Nanobody design against an ankyrin repeat protein

The nanobody covers a surface of loops and adjoining helices on its target, an ankyrin repeat domain-containing protein from Enterobacteriaceae. Charged side chains there mingle with aromatic and aliphatic ones. All structures and outcomes here are computer predictions, based on how a model rates the interface, and none is measured.

Target sequence: MDLVMSLLQKGLLEKALDLAISESFFNATSPDGIKNALKAGYDINAVHNNGDNALFSCRTLEAMDCLLSYGINIHHINGHGRNALFHQKKPEILKKLIELGLDTSHTDTNGYTCIFEHYRNAEGLTELINAGCDINHIDKKGRNILFLPLSPEVLSVAIDAGCNVNQIDHSGKGFIDNVYDYELHDIILSHIDRFDRRTLHVDFCNLDSAFFLYYLTEHGFKIELNKGYFTI

Starting nanobody: EVQLVESGGGLVQTGGSLRLSCTASGSLVDLSDMGWYRQVPGTQYELVAGIDAFGDATYEDSVKGRFTISRDNAKNTLYLQMNSLKPEDTGMYYCAGKDALTSEWSWGQGTQVTVSS

Modelled complex:
Amino acid sequence: MDLVMSLLQKGLLEKALDLAISESFFNATSPDGIKNALKAGYDINAVHNNGDNALFSCRTLEAMDCLLSYGINIHHINGHGRNALFHQKKPEILKKLIELGLDTSHTDTNGYTCIFEHYRNAEGLTELINAGCDINHIDKKGRNILFLPLSPEVLSVAIDAGCNVNQIDHSGKGFIDNVYDYELHDIILSHIDRFDRRTLHVDFCNLDSAFFLYYLTEHGFKIELNKGYFTI
Amino acid sequence: EVQLVESGGGLVQTGGSLRLSCTASGSLVDLSDMGWYRQVPGTQYELVAGIDAFGDATYEDSVKGRFTISRDNAKNTLYLQMNSLKPEDTGMYYCAGKDALTSEWSWGQGTQVTVSS
């Protein structure tokens, strides 16, 4: 009985060790973690849940150089049709992957390119724009990056890069129809001459958006509010 | 670092309803993809319902039409409305979200849902 419990406990410890090694490898935070996983028998190109290899979650250039030195497949496509550019946010890692030849125009199963992952990451977006990514890429629903909940910095970067501020999605809405962040309102108003005048289809109105919508009516826009039509 | 805290689980009879809530310590707009995952004892985690940064929802086939995911960024809360509950829906339900800047996932501690016959 004591021997059986000892063997069972050892089996549990081995499983816990395997899980810890898996976590260390797929989080790819250090060369030592990578080397330990390889010594434990991991294939450098092993995949985790969702089909990612270690390059997708690599957090540092040092860890990435380690993965590269062991022959990781840089062109790996995960279960969502994504390459590593979709999962990397740091400009220096993005720049390295681009220099290694990753396809910046690759689309995932939803028709997104990697730029769609940077709607709150101005530095990463800037790196991708400088590498020739199409800031005007449109998803399967007719939306560009502006339809995401942008940071103010990203909105400025996208406008300066020539993103189409007049894009209309398949539901007939533009990105300004439902913007509730007052910092975005200020940026939009400072570029108001670039916007086509039209009727906005607004889902709801709060205090901050009421000021924004009022100023838009002063600039020739019309407002159609959900649960009823009215013109301001 | 975003902390996620689930609530609203409990014991309910077949055909009943529950609403799970997940409150973030930071701003929800800092999370790109969010979802509810469940673990039935002896199984792996399954995505039950997801919502992306555009607000587009996806559902596991077995819950489609019965469950509704929503996010309220003003209240920093993700919801799962669970209607017409079945015993097969029993499990530990976890809220998860991906940081829009770092791509790192944050997970809640889970809330138990138990559906009796």
């Amino acid at each position: 009985m004591d021997l059986v419990m000892s063997l069972l406990q050892k089996g549990l410890l081995e499983k816990a060790l395997d899980l810890a090694i898996s976590e260390s490898f797929f989080n790819a935070t250090s060369p030592d973690g990578i080397k330990n996983a390889l010594k434990a028998g991991y294939d450098i190109n092993a995949v985790h849940n969702n089909g990612d290899n270690a390059l997708f979650s690599c957090r540092t250039l040092e860890a990435m150089d380690c993965l590269l030195s062991y022959g990781i497949n840089i062109h790996h496509i995960n279960g969502h049709g994504r390459n590593a550019l979709f999962h990397q946010k740091k400009p220096e890692i993005l720049k390295k992957l681009i220099e290694l030849g990753l396809d910046t125009s690759h689309t995932d199963t939803n028709g997104y390119t990697c730029i769609f992952e940077h709607y709150r990451n101005a530095e990463g977006l800037t790196e991708l724009i400088n590498a020739g990514c199409d800031i005007n890429h449109i998803d399967k629903k007719g939306r560009n990056i502006l339809f995401l909940p942008l940071s103010p910095e990203v909105l400025s970067v996208a406008i300066d890069a020539g993103c189409n501020v007049n894009q209309i999605d398949h539901s007939g809405k533009g990105f300004i129809d439902n913007v509730y962040d007052y910092e975005l309102h200020d940026i939009i108003l400072s570029h108001i001459d670039r916007f086509d005048r039209r009727t906005l289809h607004v889902d709801f109105c709060n205090l901050d958006s009421a000021f924004f919508l009022y100023y838009l009516t002063e600039h020739g826009f019309k407002i159609e509010l959900n649960k009823g039509y009215f013109t301001i | 670092e975003v902390q996620l805290v689930e609530s609203g689980g409990g014991l309910v009879q077949t055909g009943g309803s529950l609403r799970l809530s997940c409150t973030a310590s930071g701003s929800l707009v800092d999370l790109s993809d969010m979802g509810w995952y469940r673990q039935v004892p002896g199984t792996q985690y399954e995505l039950v319902a997801g919502i992306d940064a555009f607000g587009d929802a996806t559902y596991e086939d077995s819950v489609k039409g019965r469950f509704t995911i929503s996010r309220d960024n003003a209240k920093n809360t993700l919801y799962l409305q669970m209607n017409s509950l079945k015993p097969e829906d029993t499990g530990m339900y976890y809220c998860a979200g991906k940081d829009a800047l770092t791509s790192e996932w944050s997970w809640g501690q889970g809330t138990q849902v138990t559906v009796s016959s």

Numbering is sequential along each chain and follows no antibody scheme. The starting nanobody, the first running best, reaches the target with all three CDRs.

Step 1. S32W in CDR1 and A53E in CDR2 are together expected to hurt, and the model cannot place the variant with confidence. Binder Ser32 and Ala53 both rest against target Tyr119, with Ala53 also meeting Pro149. A bulky indole may crowd this spot, or a carboxylate may suit its nonpolar surface poorly. The starting design stays.

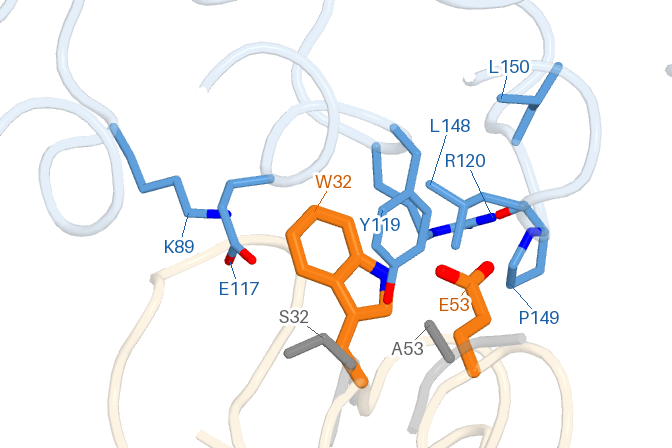
S32W and A53E, laid onto the starting pose near target Tyr119 and Pro149, with old side chains gray, new ones orange and target residues blue. The close-ups each come from a single predicted structure, whose polar contacts are dashed; the discussion ignores those that don't recur across predictions.

Step 2. With L101V, S103R and E104F in CDR3, predicted affinity decreases. Binder Leu101 lies against target Asn121 and Ser103 against Lys89, while Glu104 grazes Arg59. The variant has no reliable pose. Adding a positive charge and removing a negative one beside basic target residues could be the cause, and the set is dropped.

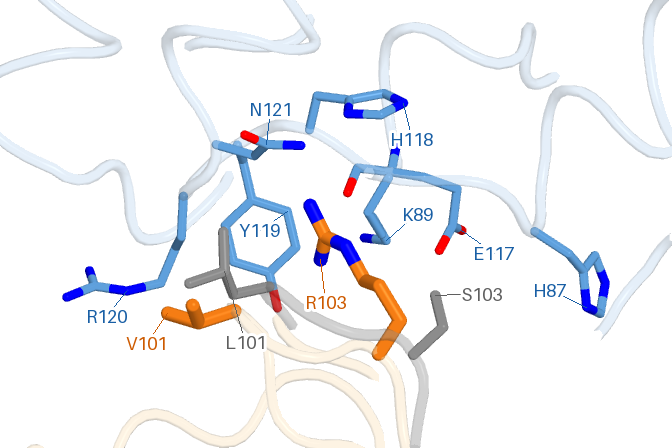
L101V and S103R on the starting pose, near target Lys89 and Asn121.

Step 3. L31R in CDR1 with K98Y in CDR3 is computed to be unfavorable. Binder Leu31 only brushes target Tyr119. Binder Lys98 forms a salt bridge with target Glu117 but also sits near the like charge of Arg82. No dependable pose emerges to show which substitution matters, and the starting design remains.

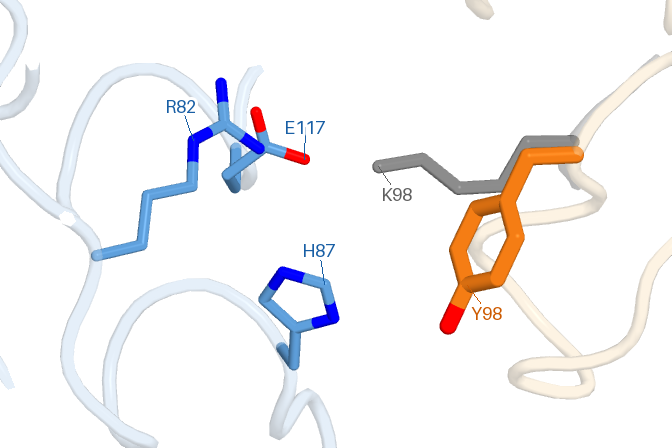
K98Y on the starting pose, near target Arg82, His87 and Glu117.

Step 4. D52Y and F54L in CDR2, with K98Y in CDR3, are expected to help. Binder Asp52 scarcely reaches target Tyr112, whereas Tyr52 packs against His80, Arg82, Asn110 and Tyr112 and hydrogen-bonds to His80. Binder Leu54 keeps the phenylalanine's contacts with target Tyr112, Phe116, Arg143, Phe147 and Leu148, adding a backbone hydrogen bond to Arg143. Binder Tyr98 trades the salt bridge for packing on target His87 and a hydrogen bond to its backbone.

Elsewhere, binder Ser32 gains a hydrogen bond to target Glu117, and framework Tyr37 and Tyr45 meet target Asn50 and Asn49, while CDR3 loses packing on Arg120 and Asn121. Broader contact and relief of the repulsion near Arg82 may explain the gain. Since K98Y also appears in step 3, the accompanying substitutions evidently matter. This variant becomes the running best.

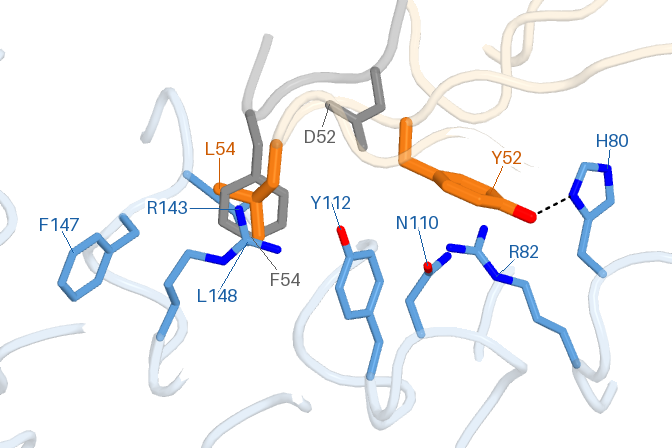
D52Y and F54L among target His80, Arg82, Tyr112, Arg143, Phe147 and Leu148.

Step 5. Y52K, A53P and L54V, adjacent in CDR2, are expected to hurt badly, leaving no trustworthy pose. Binder Ala53 had rested on target Tyr119 and Pro149. Lysine in place of Tyr52 would bring a positive charge near target Arg82, and valine may be too short to fill Leu54's place beside Phe147 and Leu148. Blame cannot be divided, and the running best stands.

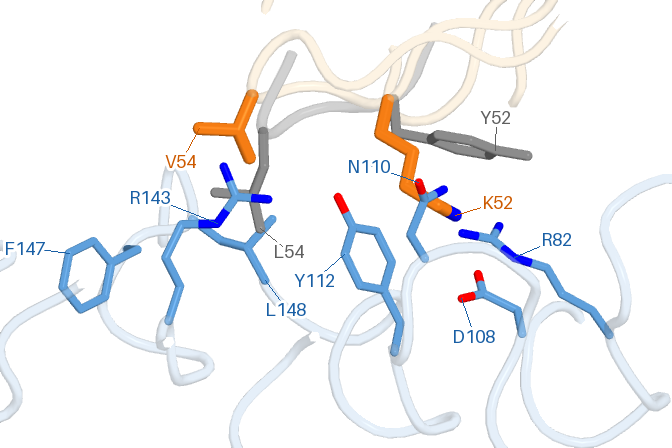
Y52K and L54V on the earlier pose, near target Arg82, Tyr112, Phe147 and Leu148.

Step 6. Y52L in CDR2 and W105T in CDR3 leave predicted affinity about the same. Binder Leu52 retains only the packing on target Tyr112, and Thr105 makes no lasting contact where the tryptophan lay against target Asn50 and His87. Binder Ser32, Tyr45 and Leu47 also lose contacts. These losses do not explain the even result, which suggests that neither aromatic ring is essential. The variant is not adopted.

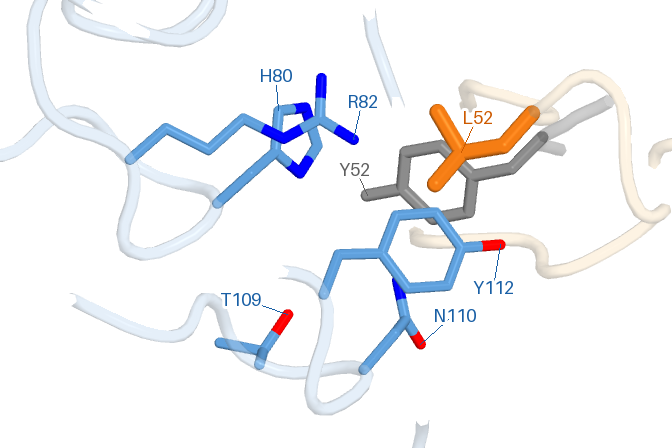
Y52L beside target His80, Arg82, Asn110 and Tyr112.

Step 7. Predicted affinity, with L54K and D56N in CDR2 and A100D in CDR3, decreases sharply. Binder Asp56 had formed salt bridges with target Lys141 and Arg143 and a hydrogen bond with Tyr112, despite the nearby negative charge of Asp139. Asparagine cannot make those salt bridges, Lys54 puts a charge into a largely hydrophobic site, and Asp100 replaces an alanine lying on target Tyr119. Any of these might explain why the pose becomes uncertain, and none is kept.

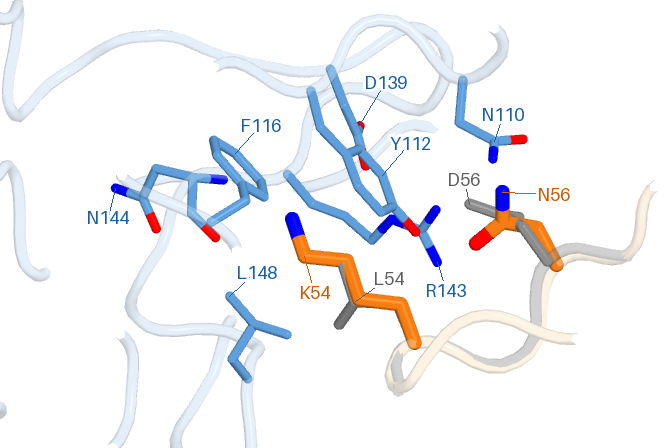
L54K and D56N on the earlier pose, near target Tyr112, Asp139, Arg143 and Leu148.

Step 8. L31Q and D33Y in CDR1, with L54N in CDR2, are computed to be strongly unfavorable, and the complex cannot be modelled reliably. Binder Leu31 has little contact to lose, but Asp33 pairs with target Arg82 and hydrogen-bonds to His87, close to the like-charged Glu117. Tyrosine may be too large there, and polar Asn54 may be a poor partner for target Phe147 and Leu148. The running best is unchanged.

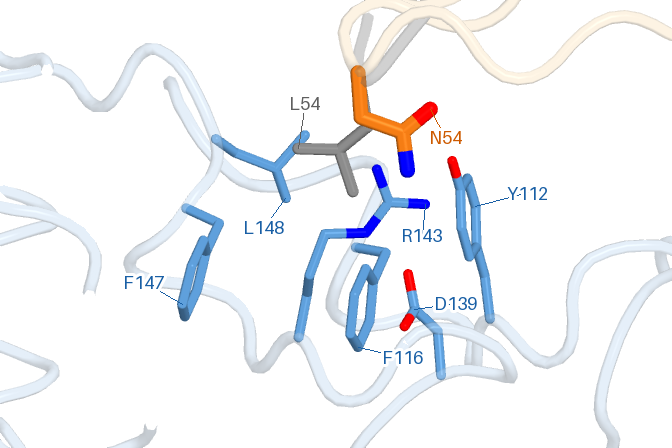
L54N on the earlier pose, near target Phe116, Arg143, Phe147 and Leu148.

Step 9. L54V and D56S in CDR2, plus L101Y in CDR3, are expected to hurt considerably. Binder Leu101 only skims target Arg120, so the likelier causes are the shortened side chain at 54 and the removal of the charge facing target Lys141 and Arg143. With no settled pose, this remains an inference. The set is discarded.

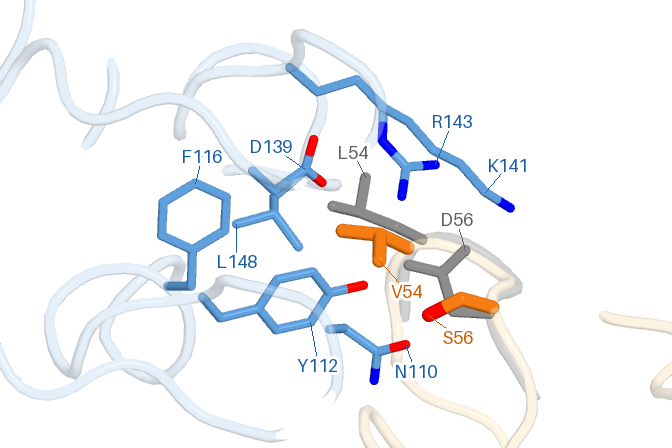
L54V and D56S on the earlier pose, near target Tyr112, Lys141, Arg143 and Leu148.

Step 10. When Y52K in CDR2 joins Y98G and L101Y in CDR3, predicted affinity decreases steeply and no convincing pose is found. Lysine again replaces the binder tyrosine next to target Arg82, and glycine removes the ring that lay on target His87 while making the loop more flexible. Both could outweigh the change at the peripheral position 101. The step 4 design remains the running best.

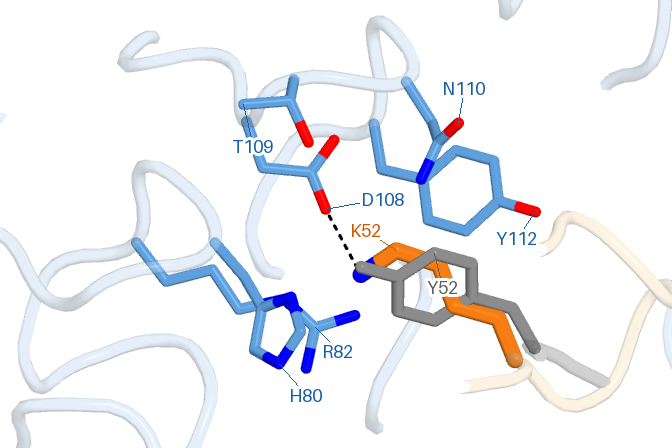
Y52K near target His80, Arg82, Asp108 and Tyr112.

Step 11. D33T in CDR1 and A53P in CDR2 are expected to help greatly. Binder Thr33 gives up the aspartate's salt bridge with target Arg82 and hydrogen bond to His87, but hydrogen-bonds to both Arg82 and Glu117 and packs on His80. A neutral hydroxyl can serve both opposite charges, whereas aspartate is repelled by one. Binder Pro53 keeps the contacts with target Tyr119 and Pro149, adds Leu148 and may stiffen the loop. Binder Tyr98 now also meets Glu117. The credit is shared, though the result suggests that proline is not the main trouble in step 5. The pair enters the running best.

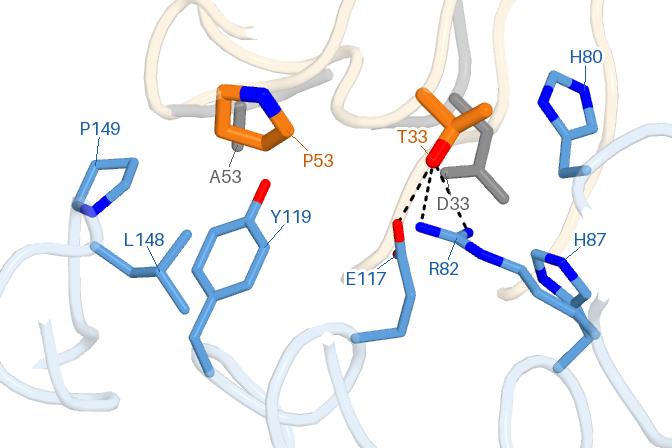
D33T and A53P among target His80, Arg82, Glu117, Tyr119, Leu148 and Pro149.

Step 12. V29D in CDR1, with E104D and W105L in CDR3, is computed to be favorable. Binder Asp29 makes a backbone hydrogen bond to target Arg120, which the valine hardly reached. The shorter Asp104 preserves the salt bridge with target Arg59, and Leu105 preserves packing on Asn50. Binder Tyr98 exchanges its hydrogen bond to the His87 backbone for bonds to target Asn50 and Asp52, and the backbone of binder Ala100 bonds to target Lys89.

Against this, binder Asp30 loses its salt bridge with Arg120, and Leu54 leaves Phe116. The smaller side chains may let CDR3 settle better, but no single cause stands out. All three substitutions are carried forward.

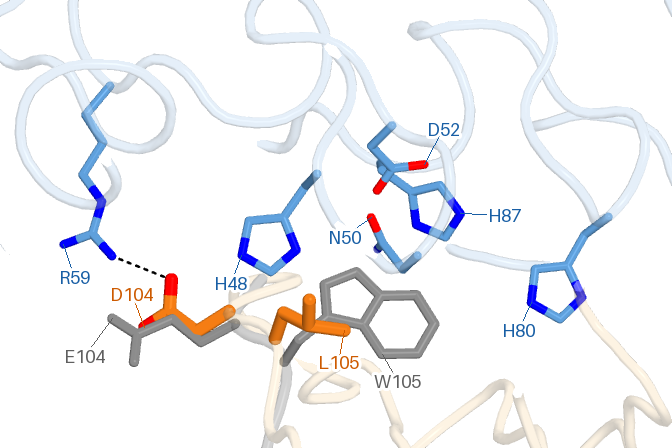
E104D and W105L near target Asn50, Asp52, Arg59 and His87.

Step 13. L54P in CDR2 and L105V in CDR3 bring a large decrease in predicted affinity. Binder Pro54 only grazes target Tyr112, Arg143 and Leu148, losing leucine's firm packing and backbone hydrogen bond. Binder Val105 leaves target Asn50 and just brushes Asn49. Binder Ala100 also slips off Tyr119, and Ser103 loses contacts with His87 and Lys89. Both replacements seem too short to maintain the fit, and both leucines stay.

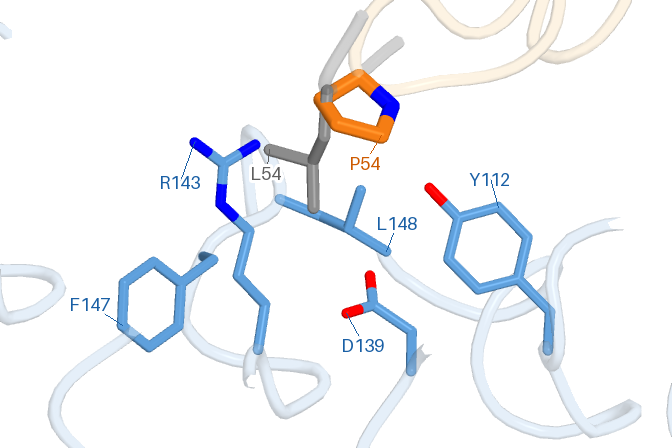
L54P beside target Tyr112, Arg143, Phe147 and Leu148.

Step 14. Y52W in CDR2, with L101F and T102Y in CDR3, is expected to hurt. Binder Tyr52 by now packs only on target Tyr112, while tryptophan also covers His80, Arg82, Asp108 and Asn110 and hydrogen-bonds to Asp108. Binder Phe101 lies more firmly on target Arg120 than leucine did, and Tyr102, like the threonine, hardly meets His87 or Lys89. The added contacts do not account for the outcome. Rearrangement around target Lys89 might, since bonds from binder Ala100 and Ser103 give way to new ones involving backbone atoms. The running best holds.

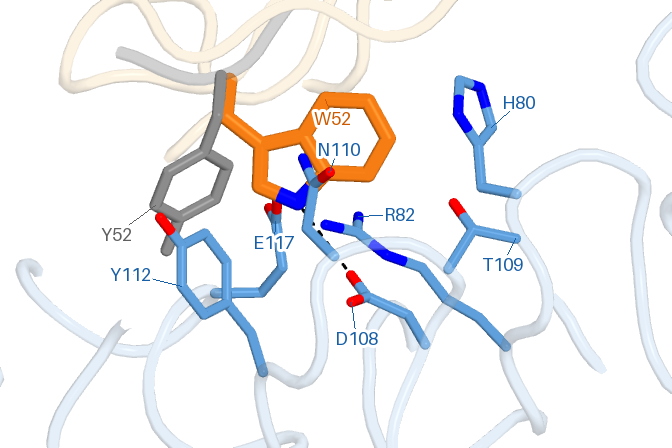
Y52W among target His80, Arg82, Asp108, Asn110 and Tyr112.

Step 15. T58D in CDR2, with Y98R and D104S in CDR3, is computed to be highly unfavorable. Binder position 58 stays at the margin near target Thr109 and Asn110. Binder Arg98 still packs on target His87 and forms a salt bridge with target Asp52, but lacks the tyrosine's hydrogen bond to Asn50. Binder Ser104 cannot keep the salt bridge with Arg59, and Thr33 loses its hold on His80, Arg82 and Glu117. These losses probably outweigh the contacts gained by binder Asp30, Leu31 and Leu54. The variant is set aside.

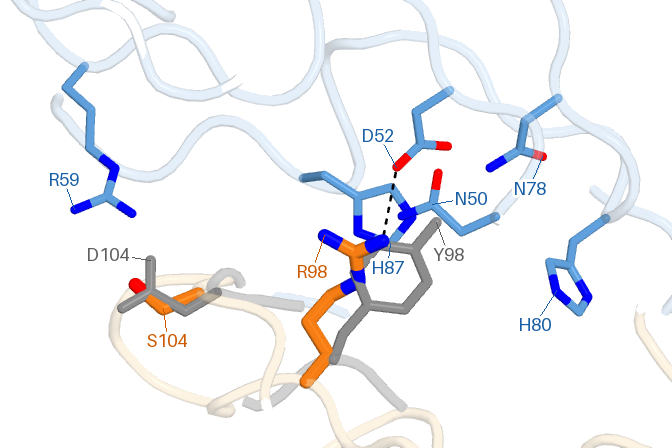
Y98R and D104S near target Asn50, Asp52, Arg59 and His87.

Step 16. With P53L in CDR2 and S103E in CDR3, predicted affinity decreases markedly and the binder's placement becomes uncertain. Binder Pro53 had fitted against target Tyr119 and Leu148, where leucine may be too bulky. Binder Ser103 had hydrogen-bonded to target Lys89 and the His87 backbone, and glutamate may be too long there despite its complementary charge. Neither is retained.

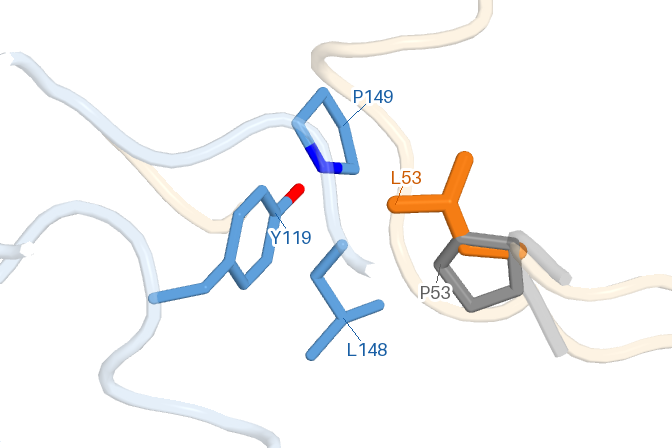
P53L on the earlier pose, near target Tyr119, Leu148 and Pro149.

Step 17. Y52M and L54F in CDR2, with Y98S in CDR3, are expected to hurt severely, and the model finds no firm pose. Methionine replaces the binder ring lying on target Tyr112, and serine is probably too short to reach Tyr98's target partners Asn50, Asp52 and His87. Phenylalanine occupies position 54 in the starting design, so the site beside target Phe147 and Leu148 can hold it in some contexts. The set is not kept.

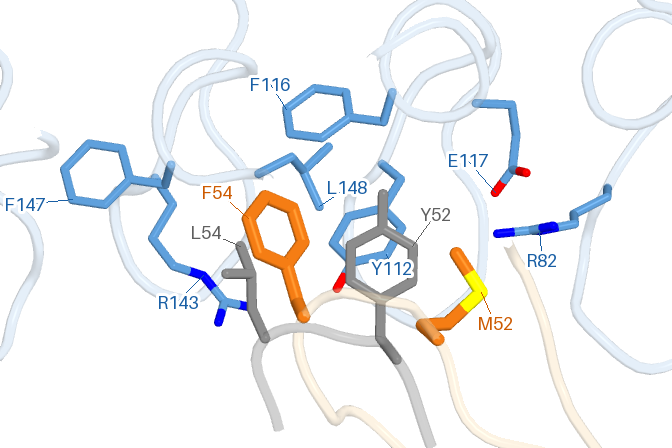
Y52M and L54F on the earlier pose, near target Tyr112, Arg143, Phe147 and Leu148.

The best design overall comes from step 12 and carries V29D, D33T, D52Y, A53P, F54L, K98Y, E104D and W105L. Its interface is modelled with confidence, and its predicted affinity is far above that of the start.

Final nanobody: EVQLVESGGGLVQTGGSLRLSCTASGSLDDLSTMGWYRQVPGTQYELVAGIYPLGDATYEDSVKGRFTISRDNAKNTLYLQMNSLKPEDTGMYYCAGYDALTSDLSWGQGTQVTVSS

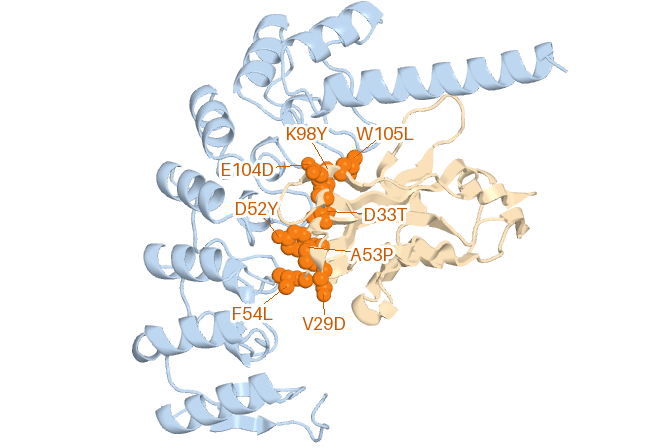
The final complex, with the target pale blue, the binder pale orange and side chains that differ from the start as orange spheres.

Every step changes several residues, so the preferences of this target are inferred from combinations. In CDR1 and CDR2, the predictions favor a small, neutral hydrogen-bonding residue, Thr33, between target Arg82 and Glu117, and compact Ser32 and Pro53 against Tyr119. They favor leucine at binder position 54, against target Arg143, Phe147 and Leu148, and an acid at 56 facing Lys141 and Arg143. Position 52 keeps tyrosine on target Tyr112, though leucine appears tolerable.

In CDR3, the predictions favor Tyr98 reaching target Asn50, Asp52 and His87, small Ala100 and Ser103 beside Lys89, an acid at 104 for Arg59, and Leu105 on Asn50. Binder Asp29 adds a backbone bond to target Arg120, and framework Tyr37, Tyr45, Leu47 and Trp107 cover the target loops around Asn50 and His80.

The predictions argue against lysine at binder position 52, shorter or polar residues at 54, removal of the acids at 56 and 104, long charged side chains at 103, and replacement of Tyr98. They also give no support to adding aromatic bulk merely to touch more of the target.